Engineer: How does a nanobody grip a mostly helical surface where greasy side chains lie among charged ones? That is the problem posed by this site on an HD-GYP domain-containing protein from Clostridium argentinense.

The target sequence is: MNDIELHCIRVSYLAYNFAKYLNLAEREQFALKEAGALHDFGKLYIDRDILFKKETLNRNEIFIIKQHPILGYDVLKNIKIDSNVLRVILEHHERVDGSGYPNGLRNDEIFYMSKIISLCDSFDAMINIRCYKDKLTFIESMLEIENNLNHQFDEFYGLKFISFLKENKSKLIYM

The starting nanobody is: EVQLVESGGGLVQAGGSLRLSCVASGIDISTEVLAWYRQPPGNERDWVATIFYDITVYADSVKGRFTVSRDNAKNTLYLQMNSLEPEDTATYYCWDLFNGIWGQGTLVTVSS

Here is the predicted structure of the unmutated complex.
Amino acid sequence: MNDIELHCIRVSYLAYNFAKYLNLAEREQFALKEAGALHDFGKLYIDRDILFKKETLNRNEIFIIKQHPILGYDVLKNIKIDSNVLRVILEHHERVDGSGYPNGLRNDEIFYMSKIISLCDSFDAMINIRCYKDKLTFIESMLEIENNLNHQFDEFYGLKFISFLKENKSKLIYM
Amino acid sequence: EVQLVESGGGLVQAGGSLRLSCVASGIDISTEVLAWYRQPPGNERDWVATIFYDITVYADSVKGRFTVSRDNAKNTLYLQMNSLEPEDTATYYCWDLFNGIWGQGTLVTVSS
Repeated sequence: MNDIELHCIRVSYLAYNFAKYLNLAEREQFALKEAGALHDFGKLYIDRDILFKKETLNRNEIFIIKQHPILGYDVLKNIKIDSNVLRVILEHHERVDGSGYPNGLRNDEIFYMSKIISLCDSFDAMINIRCYKDKLTFIESMLEIENNLNHQFDEFYGLKFISFLKENKSKLIYM
Repeated sequence: EVQLVESGGGLVQAGGSLRLSCVASGIDISTEVLAWYRQPPGNERDWVATIFYDITVYADSVKGRFTVSRDNAKNTLYLQMNSLEPEDTATYYCWDLFNGIWGQGTLVTVSS
């Protein structure tokens, strides 16, 4: 089972449904669905021994994995995909406090769709992807998001996302 | 309903060639992210190649030997496999990212 593919599908579906919850226009809903599916495209260019290493990554290996937003952007900028999607691919690991990558953008510099995908990506990783030993519960993931408002996550979209999660818990548990 | 059906697998001697096909229905493959994966006996499914528009990306183990392509008029994805090695023995699957759909697979056996 390749967990990256399932992750991208779940992020795509999550972003699409959150966009509907936010009452975004249909074009924006589709762009977020596509951005969710493609956000990790750059990982295809990363050595799979590093990408799927089970042991703790060293500093160089972490740096290599952190290149996937740039790698995806550089490859996909040459085809005619939605420029909003392309921007999300580049920015989805930016953090609103400027501690993210690849460019260290701050809240007012990050595209709003990138803020949305960042929430969906992080939530899926918390509940479905084993980063250390334990996945977070649904409630623990909402608390983690809340505790990182204005650091990792935009406060406006973060609070909306928490409300979305609460209102759609039964649907989302079966994702 | 979206379906992907692989064919073209079989038994081949090392050094030989095979061409796999993946016929899609229910979608237009021209705008999809399509990929080939393989699952060697008793092992996990491994990525082989991806095609998206004119972008192709290959796993290091198959670069220079395998070519992914598509025929949009036939709604068909291809994998041309040359210089086959026994380690290429696997069930080969096609995958559509946007719909999250796998084919049922076609078996390739490479004998030494």

Analyst: Every structure and binding outcome here is a prediction from modeled complexes, not a measurement. Numbering is sequential along each chain, without an antibody scheme. Mutations are always in the binder, and each mutant is compared with the parent, the best design so far.

Engineer: In CDR2, F52 lies against target L38, F41, L76, I79 and I81, while D54 grazes I79. Does F52→Y with D54→Q weaken the interaction?

Analyst: No, it is predicted to tighten, and this mutant becomes the parent. Y52 keeps the same hydrophobic partners, and Q54 brushes target N78 and I79. Removing a charge beside a greasy patch may help, but neither mutation can be credited separately.

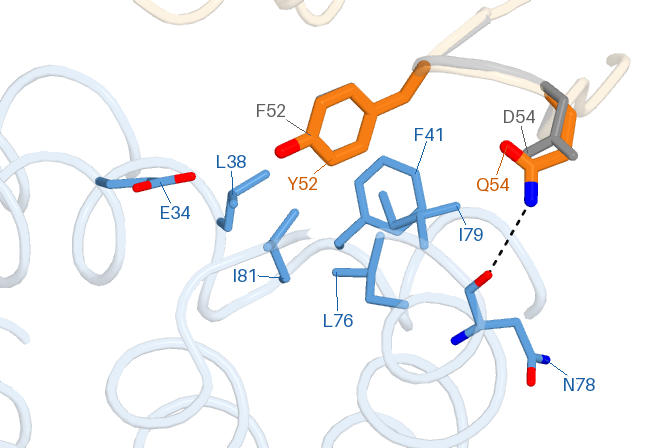
F52→Y and D54→Q near target L38, F41, L76, N78, I79 and I81, with old side chains gray, new ones orange and target residues blue. Only one of the repeated predictions is pictured each time, with dashes for its possible hydrogen bonds; only those that persist from model to model count as bonds in the text.

Engineer: V33 in CDR1 skims target L38 and F41, I55 in CDR2 meets V75 and I79, and W95 in CDR3 covers E5 and I9. Before I order V33→L, I55→L and W95→I together, do they hurt binding?

Analyst: No, they help in the model, and all three carry forward. L33 settles against target A37, L38 and F41, L55 adds F41, and I95 retains only I9. Nearby, binder Y52 lets go of F41 and I79, L97 trades A37 for E5 and I9, and W102 reaches L6. The new leucines plausibly fill the space around target F41 better.

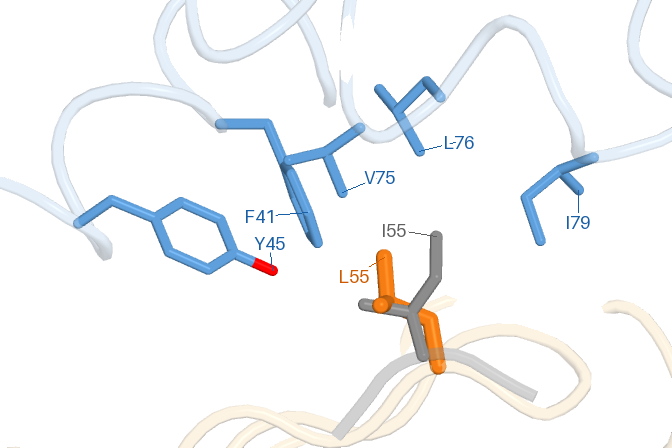
I55→L beside target F41, V75 and I79.

Engineer: Y53 in CDR2 rests on target I79, and F98 in CDR3 on E34, A37 and L38. Which way does affinity move with Y53→L plus F98→Y?

Analyst: Sharply downward, by prediction, so the parent stays. L53 keeps I79, but Y98 loses L38 and binder L33 loses A37, although Y52 gains I79 and a hydrogen bond to E34. The added hydroxyl may displace the ring at 98, though either mutation could be responsible.

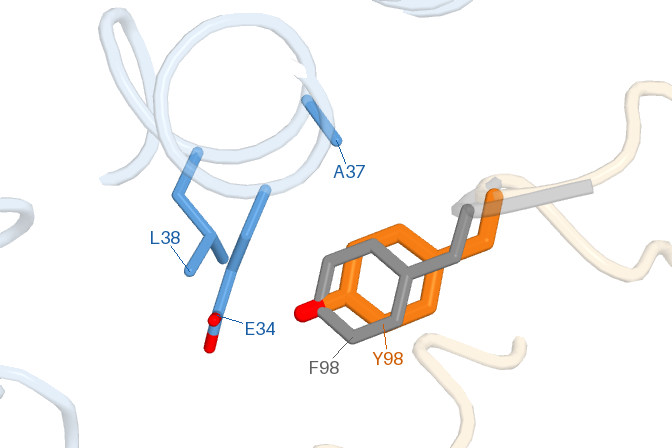
F98→Y beside target E34, A37 and L38.

Engineer: Binder L33 sits against target A37, L38 and F41. Does L33→N weaken the interaction?

Analyst: Yes, the predicted weakening is large. N33 makes only glancing contact with L38 and F41, and binder Y52 regaining F41 does not compensate. A polar amide is probably a poor substitute for leucine among these nonpolar groups.

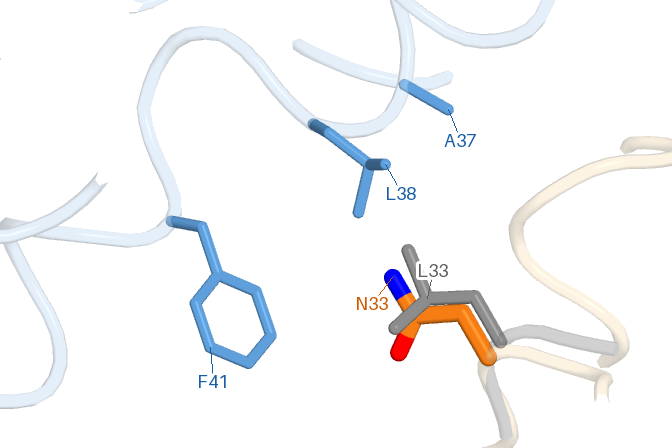
L33→N beside target A37, L38 and F41.

Engineer: Besides L33 on that patch, the parent has L55 against target F41, V75 and I79. Would ordering L33→V with L55→R hurt binding?

Analyst: Yes, predicted binding suffers badly. The mutant has no reliable modeled placement, so I can't describe its contacts. Shrinking one hydrophobic side chain while putting a charge in place of another could undermine the same patch from both sides.

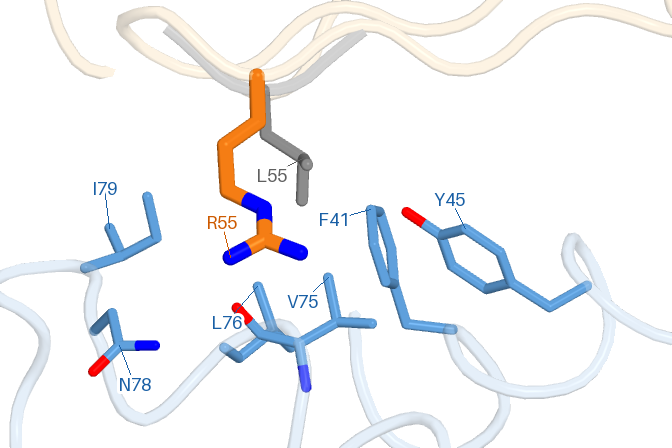
L55→R near target F41, V75 and I79, with the mutant overlaid on the parent's pose.

Engineer: In CDR3, L97 touches target E5 and I9. Where does affinity go with L97→F?

Analyst: Upward in the prediction, and F97 joins the parent. The ring contacts E5 but not I9, and framework Y37 loses its hydrogen bond to E5. Those contacts don't explain the gain; perhaps a broad ring covers the glutamate's carbon chain better.

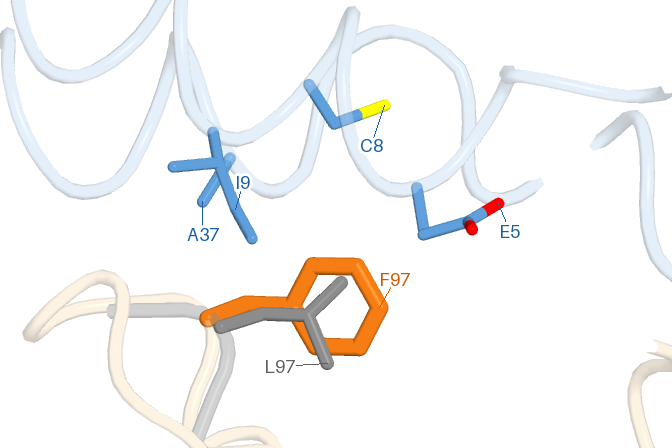
L97→F near target E5, C8, I9 and A37.

Engineer: V57 in CDR2 lies against target L44 and Y45. Does V57→M weaken the interaction?

Analyst: Yes, considerably, according to the model. M57 has the same partners, so the contacts offer no explanation. A compact, branched side chain may fit here better than a long, flexible one.

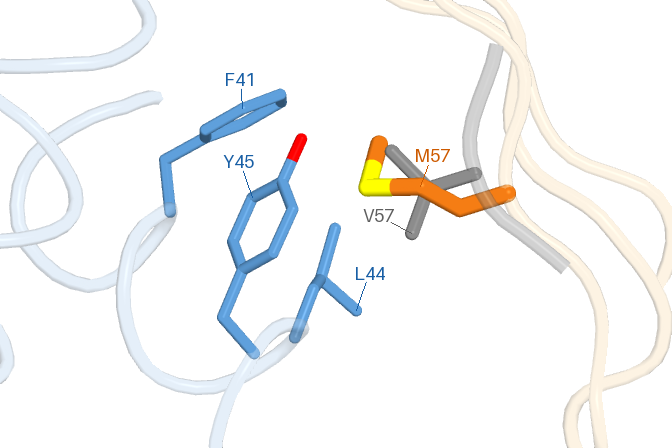
V57→M beside target L44 and Y45.

Engineer: Binder Y52 now contacts target L38, L76 and I81. Before Y52→S goes on the order sheet, does it hurt?

Analyst: Yes, computed binding is far poorer, and no dependable arrangement of the complex emerges. Serine keeps a hydroxyl but discards the ring, which probably leaves a gap among those hydrophobic residues.

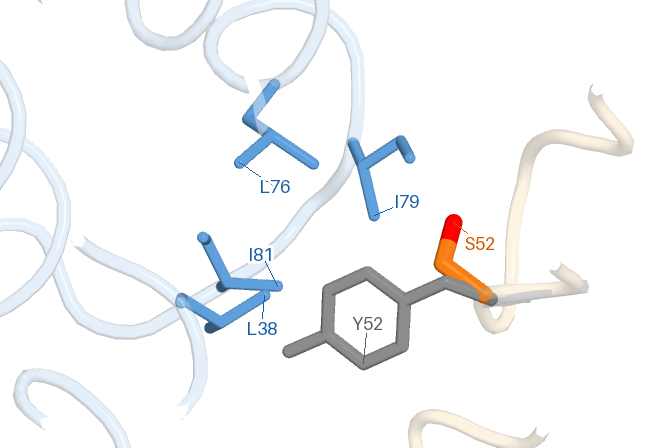
Y52→S near target L38, L76 and I81, with the mutant overlaid on the parent's pose.

Engineer: Y52 has those same partners, I95 just brushes target I9, and F97 rests on E5. Which way does affinity move with Y52→R, I95→L and F97→W?

Analyst: Steeply downward, as predicted, with the binder's placement too uncertain to read contacts. Arginine in the greasy surroundings of position 52 is a plausible cause, but the CDR3 mutations could also contribute.

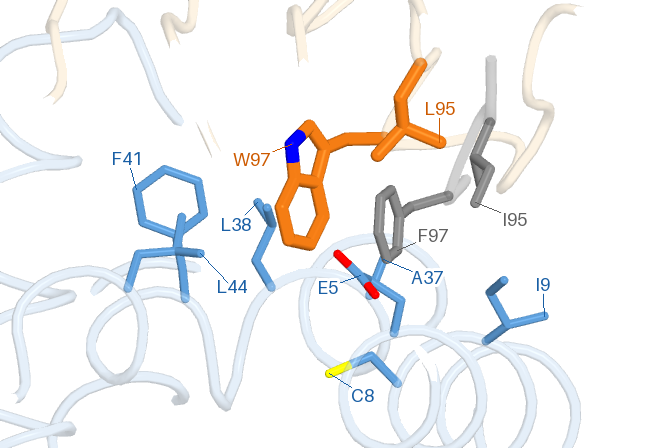
I95→L and F97→W near target E5, I9, A37 and F41.

Engineer: Y53 currently touches target I79 and I81, and F97 touches E5. Does Y53→L with F97→Q weaken the interaction?

Analyst: Yes, the model has it weaker. L53 keeps I79 but loses I81, Q97 stays on E5, and binder Y52 and Q54 close in on I79. Giving up aromatic surface may be the cost, though I can't apportion it between the two positions.

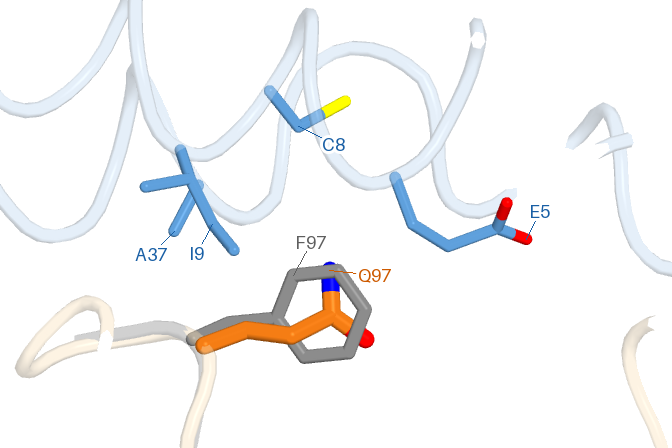
F97→Q near target E5, C8, I9 and A37.

Engineer: Back to L55, among target F41, V75 and I79. If I order L55→F, does binding suffer?

Analyst: Yes, heavily, in the prediction. F55 exchanges F41 for L76, while binder Y52 picks up F41 and I79, and Y37 regains its hydrogen bond to E5. The ring seems to rearrange a cluster that leucine already fits, so hydrophobicity alone is apparently not enough.

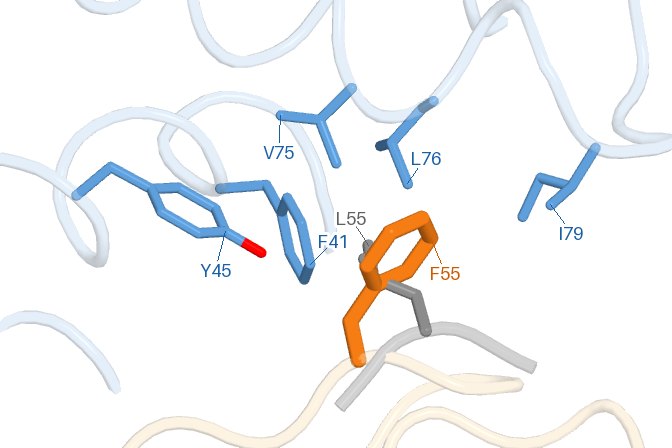
L55→F near target F41, V75, L76 and I79.

Engineer: With L33 against target A37, L38 and F41, where does affinity go with L33→V alone?

Analyst: Its predicted value falls a long way. V33 loses A37 and scarcely reaches L38 and F41, and binder Y53 loses I81. Valine is probably too short. This reversal isolates position 33, suggesting that V33→L contributed to the earlier three-mutation gain.

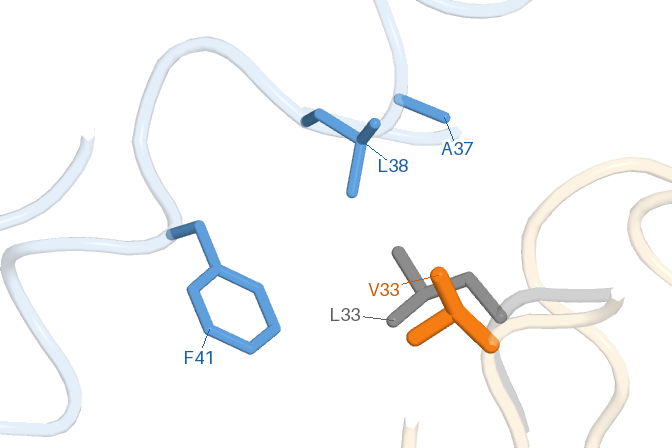
L33→V beside target A37, L38 and F41.

Engineer: V57 meets target L44 and Y45, and F97 meets E5. Does V57→L with F97→V weaken the interaction?

Analyst: Yes, the modeled interaction is much weaker. L57 keeps its partners, but V97 only skims E5, I9 and A37. Binder L33 loses A37 and L38, and Y53 loses I81, although Y52 gains F41 and Y37 hydrogen bonds to E5. Either mutation might shift how the binder sits.

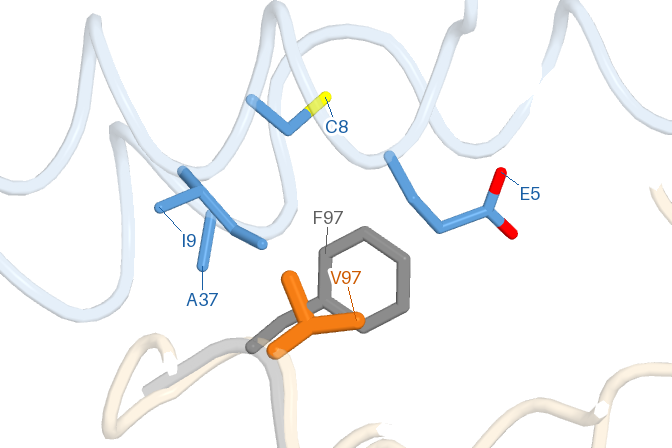
F97→V near target E5, I9 and A37.

Engineer: F97 lies on the acidic target residue E5. Before I order F97→K, does it hurt binding?

Analyst: Yes, predicted binding suffers greatly, even though K97 contacts E5 and I9 and forms a salt bridge with E5. Taking charges out of water is costly, and the ion pair may not repay both that cost and the loss of the ring.

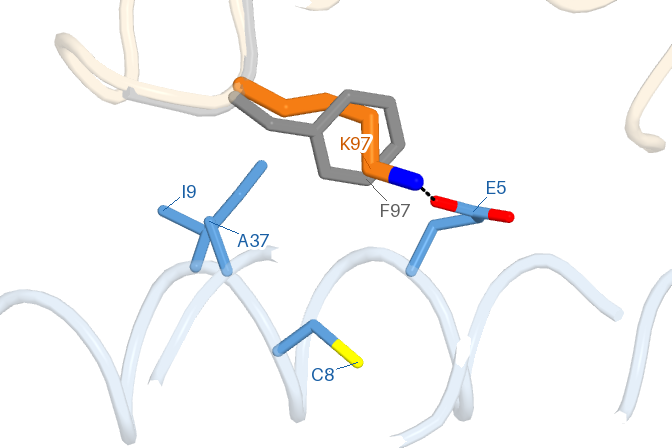
F97→K near target E5 and I9.

Engineer: L33 touches target A37, L38 and F41, T50 in CDR2 touches L44, and F98 touches E34, A37 and L38. Which way does affinity move with L33→F, T50→H and F98→M?

Analyst: Far downward, in the model. F33 and M98 both lose A37, while H50 keeps L44. New hydrogen bonds from binder Y37 to E5 and Y52 to E34 don't rescue it. Poorer packing around A37 is a possible reason, but no single mutation can be blamed.

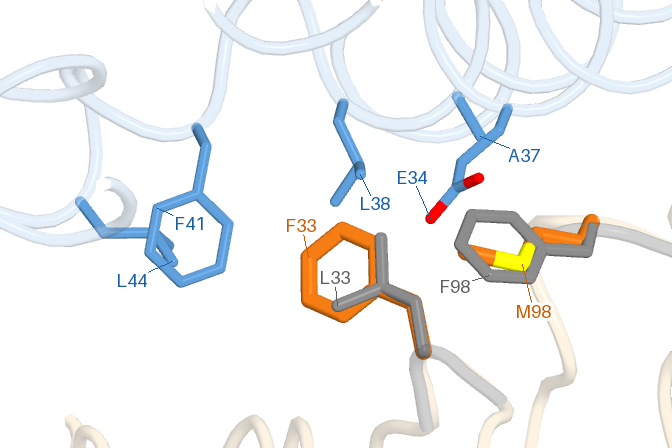
L33→F and F98→M near target E34, A37, L38 and F41.

Engineer: Take F98 by itself, against target E34, A37 and L38. Does F98→L weaken the interaction?

Analyst: Yes, it is predicted to weaken. L98 keeps E34 and makes a backbone hydrogen bond to target K33, but loses A37 and L38. Binder Y52 hydrogen bonds to E34, and Q54 gains I79 as L55 loses it. The polar gains apparently don't replace the ring's hydrophobic coverage.

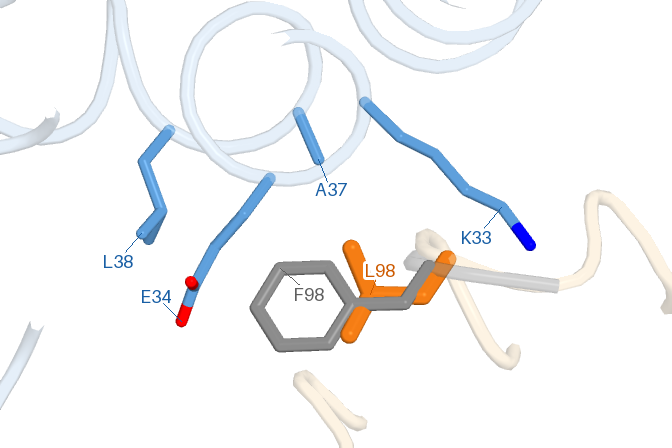
F98→L near target K33, E34, A37 and L38.

Engineer: Which design comes out best overall?

Analyst: The one carrying V33→L, F52→Y, D54→Q, I55→L, W95→I and L97→F. It is predicted to bind far better than the starting nanobody, and its interface is modeled with confidence.

Its sequence is: EVQLVESGGGLVQAGGSLRLSCVASGIDISTELLAWYRQPPGNERDWVATIYYQLTVYADSVKGRFTVSRDNAKNTLYLQMNSLEPEDTATYYCIDFFNGIWGQGTLVTVSS

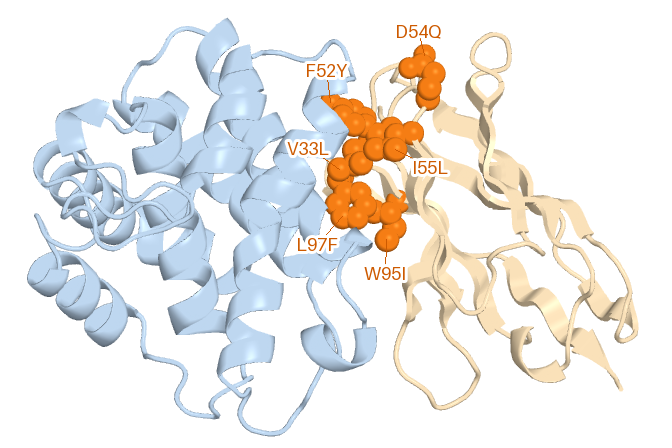
The whole final complex, with the target pale blue, the binder pale orange and side chains that differ from the start as orange spheres.

Engineer: So what does this target want from a binder?

Analyst: The predictions favor closely fitted hydrophobic side chains. Binder position 33 favors leucine, long enough to reach target A37, L38 and F41. Position 55 favors leucine against F41, V75 and I79, and position 57 a compact valine against L44 and Y45. Aromatic rings suit the other main contacts: Y52 on L38, L76 and I81, F97 on E5, F98 across E34, A37 and L38, and, less certainly, Y53 on I79 and I81.

Around that core, binder T50 and framework W47 meet target L44, with W47 also on R48. Framework W102 touches L6, Y37 touches E5, and binder R45 forms a salt bridge with E5.

The predictions argue against small or polar residues at 33 and 52, a phenyl ring at 55, methionine at 57, lysine at 97 and leucine at 98. Above all, they favor keeping well-fitted nonpolar contact over trading it for an extra hydrogen bond or salt bridge.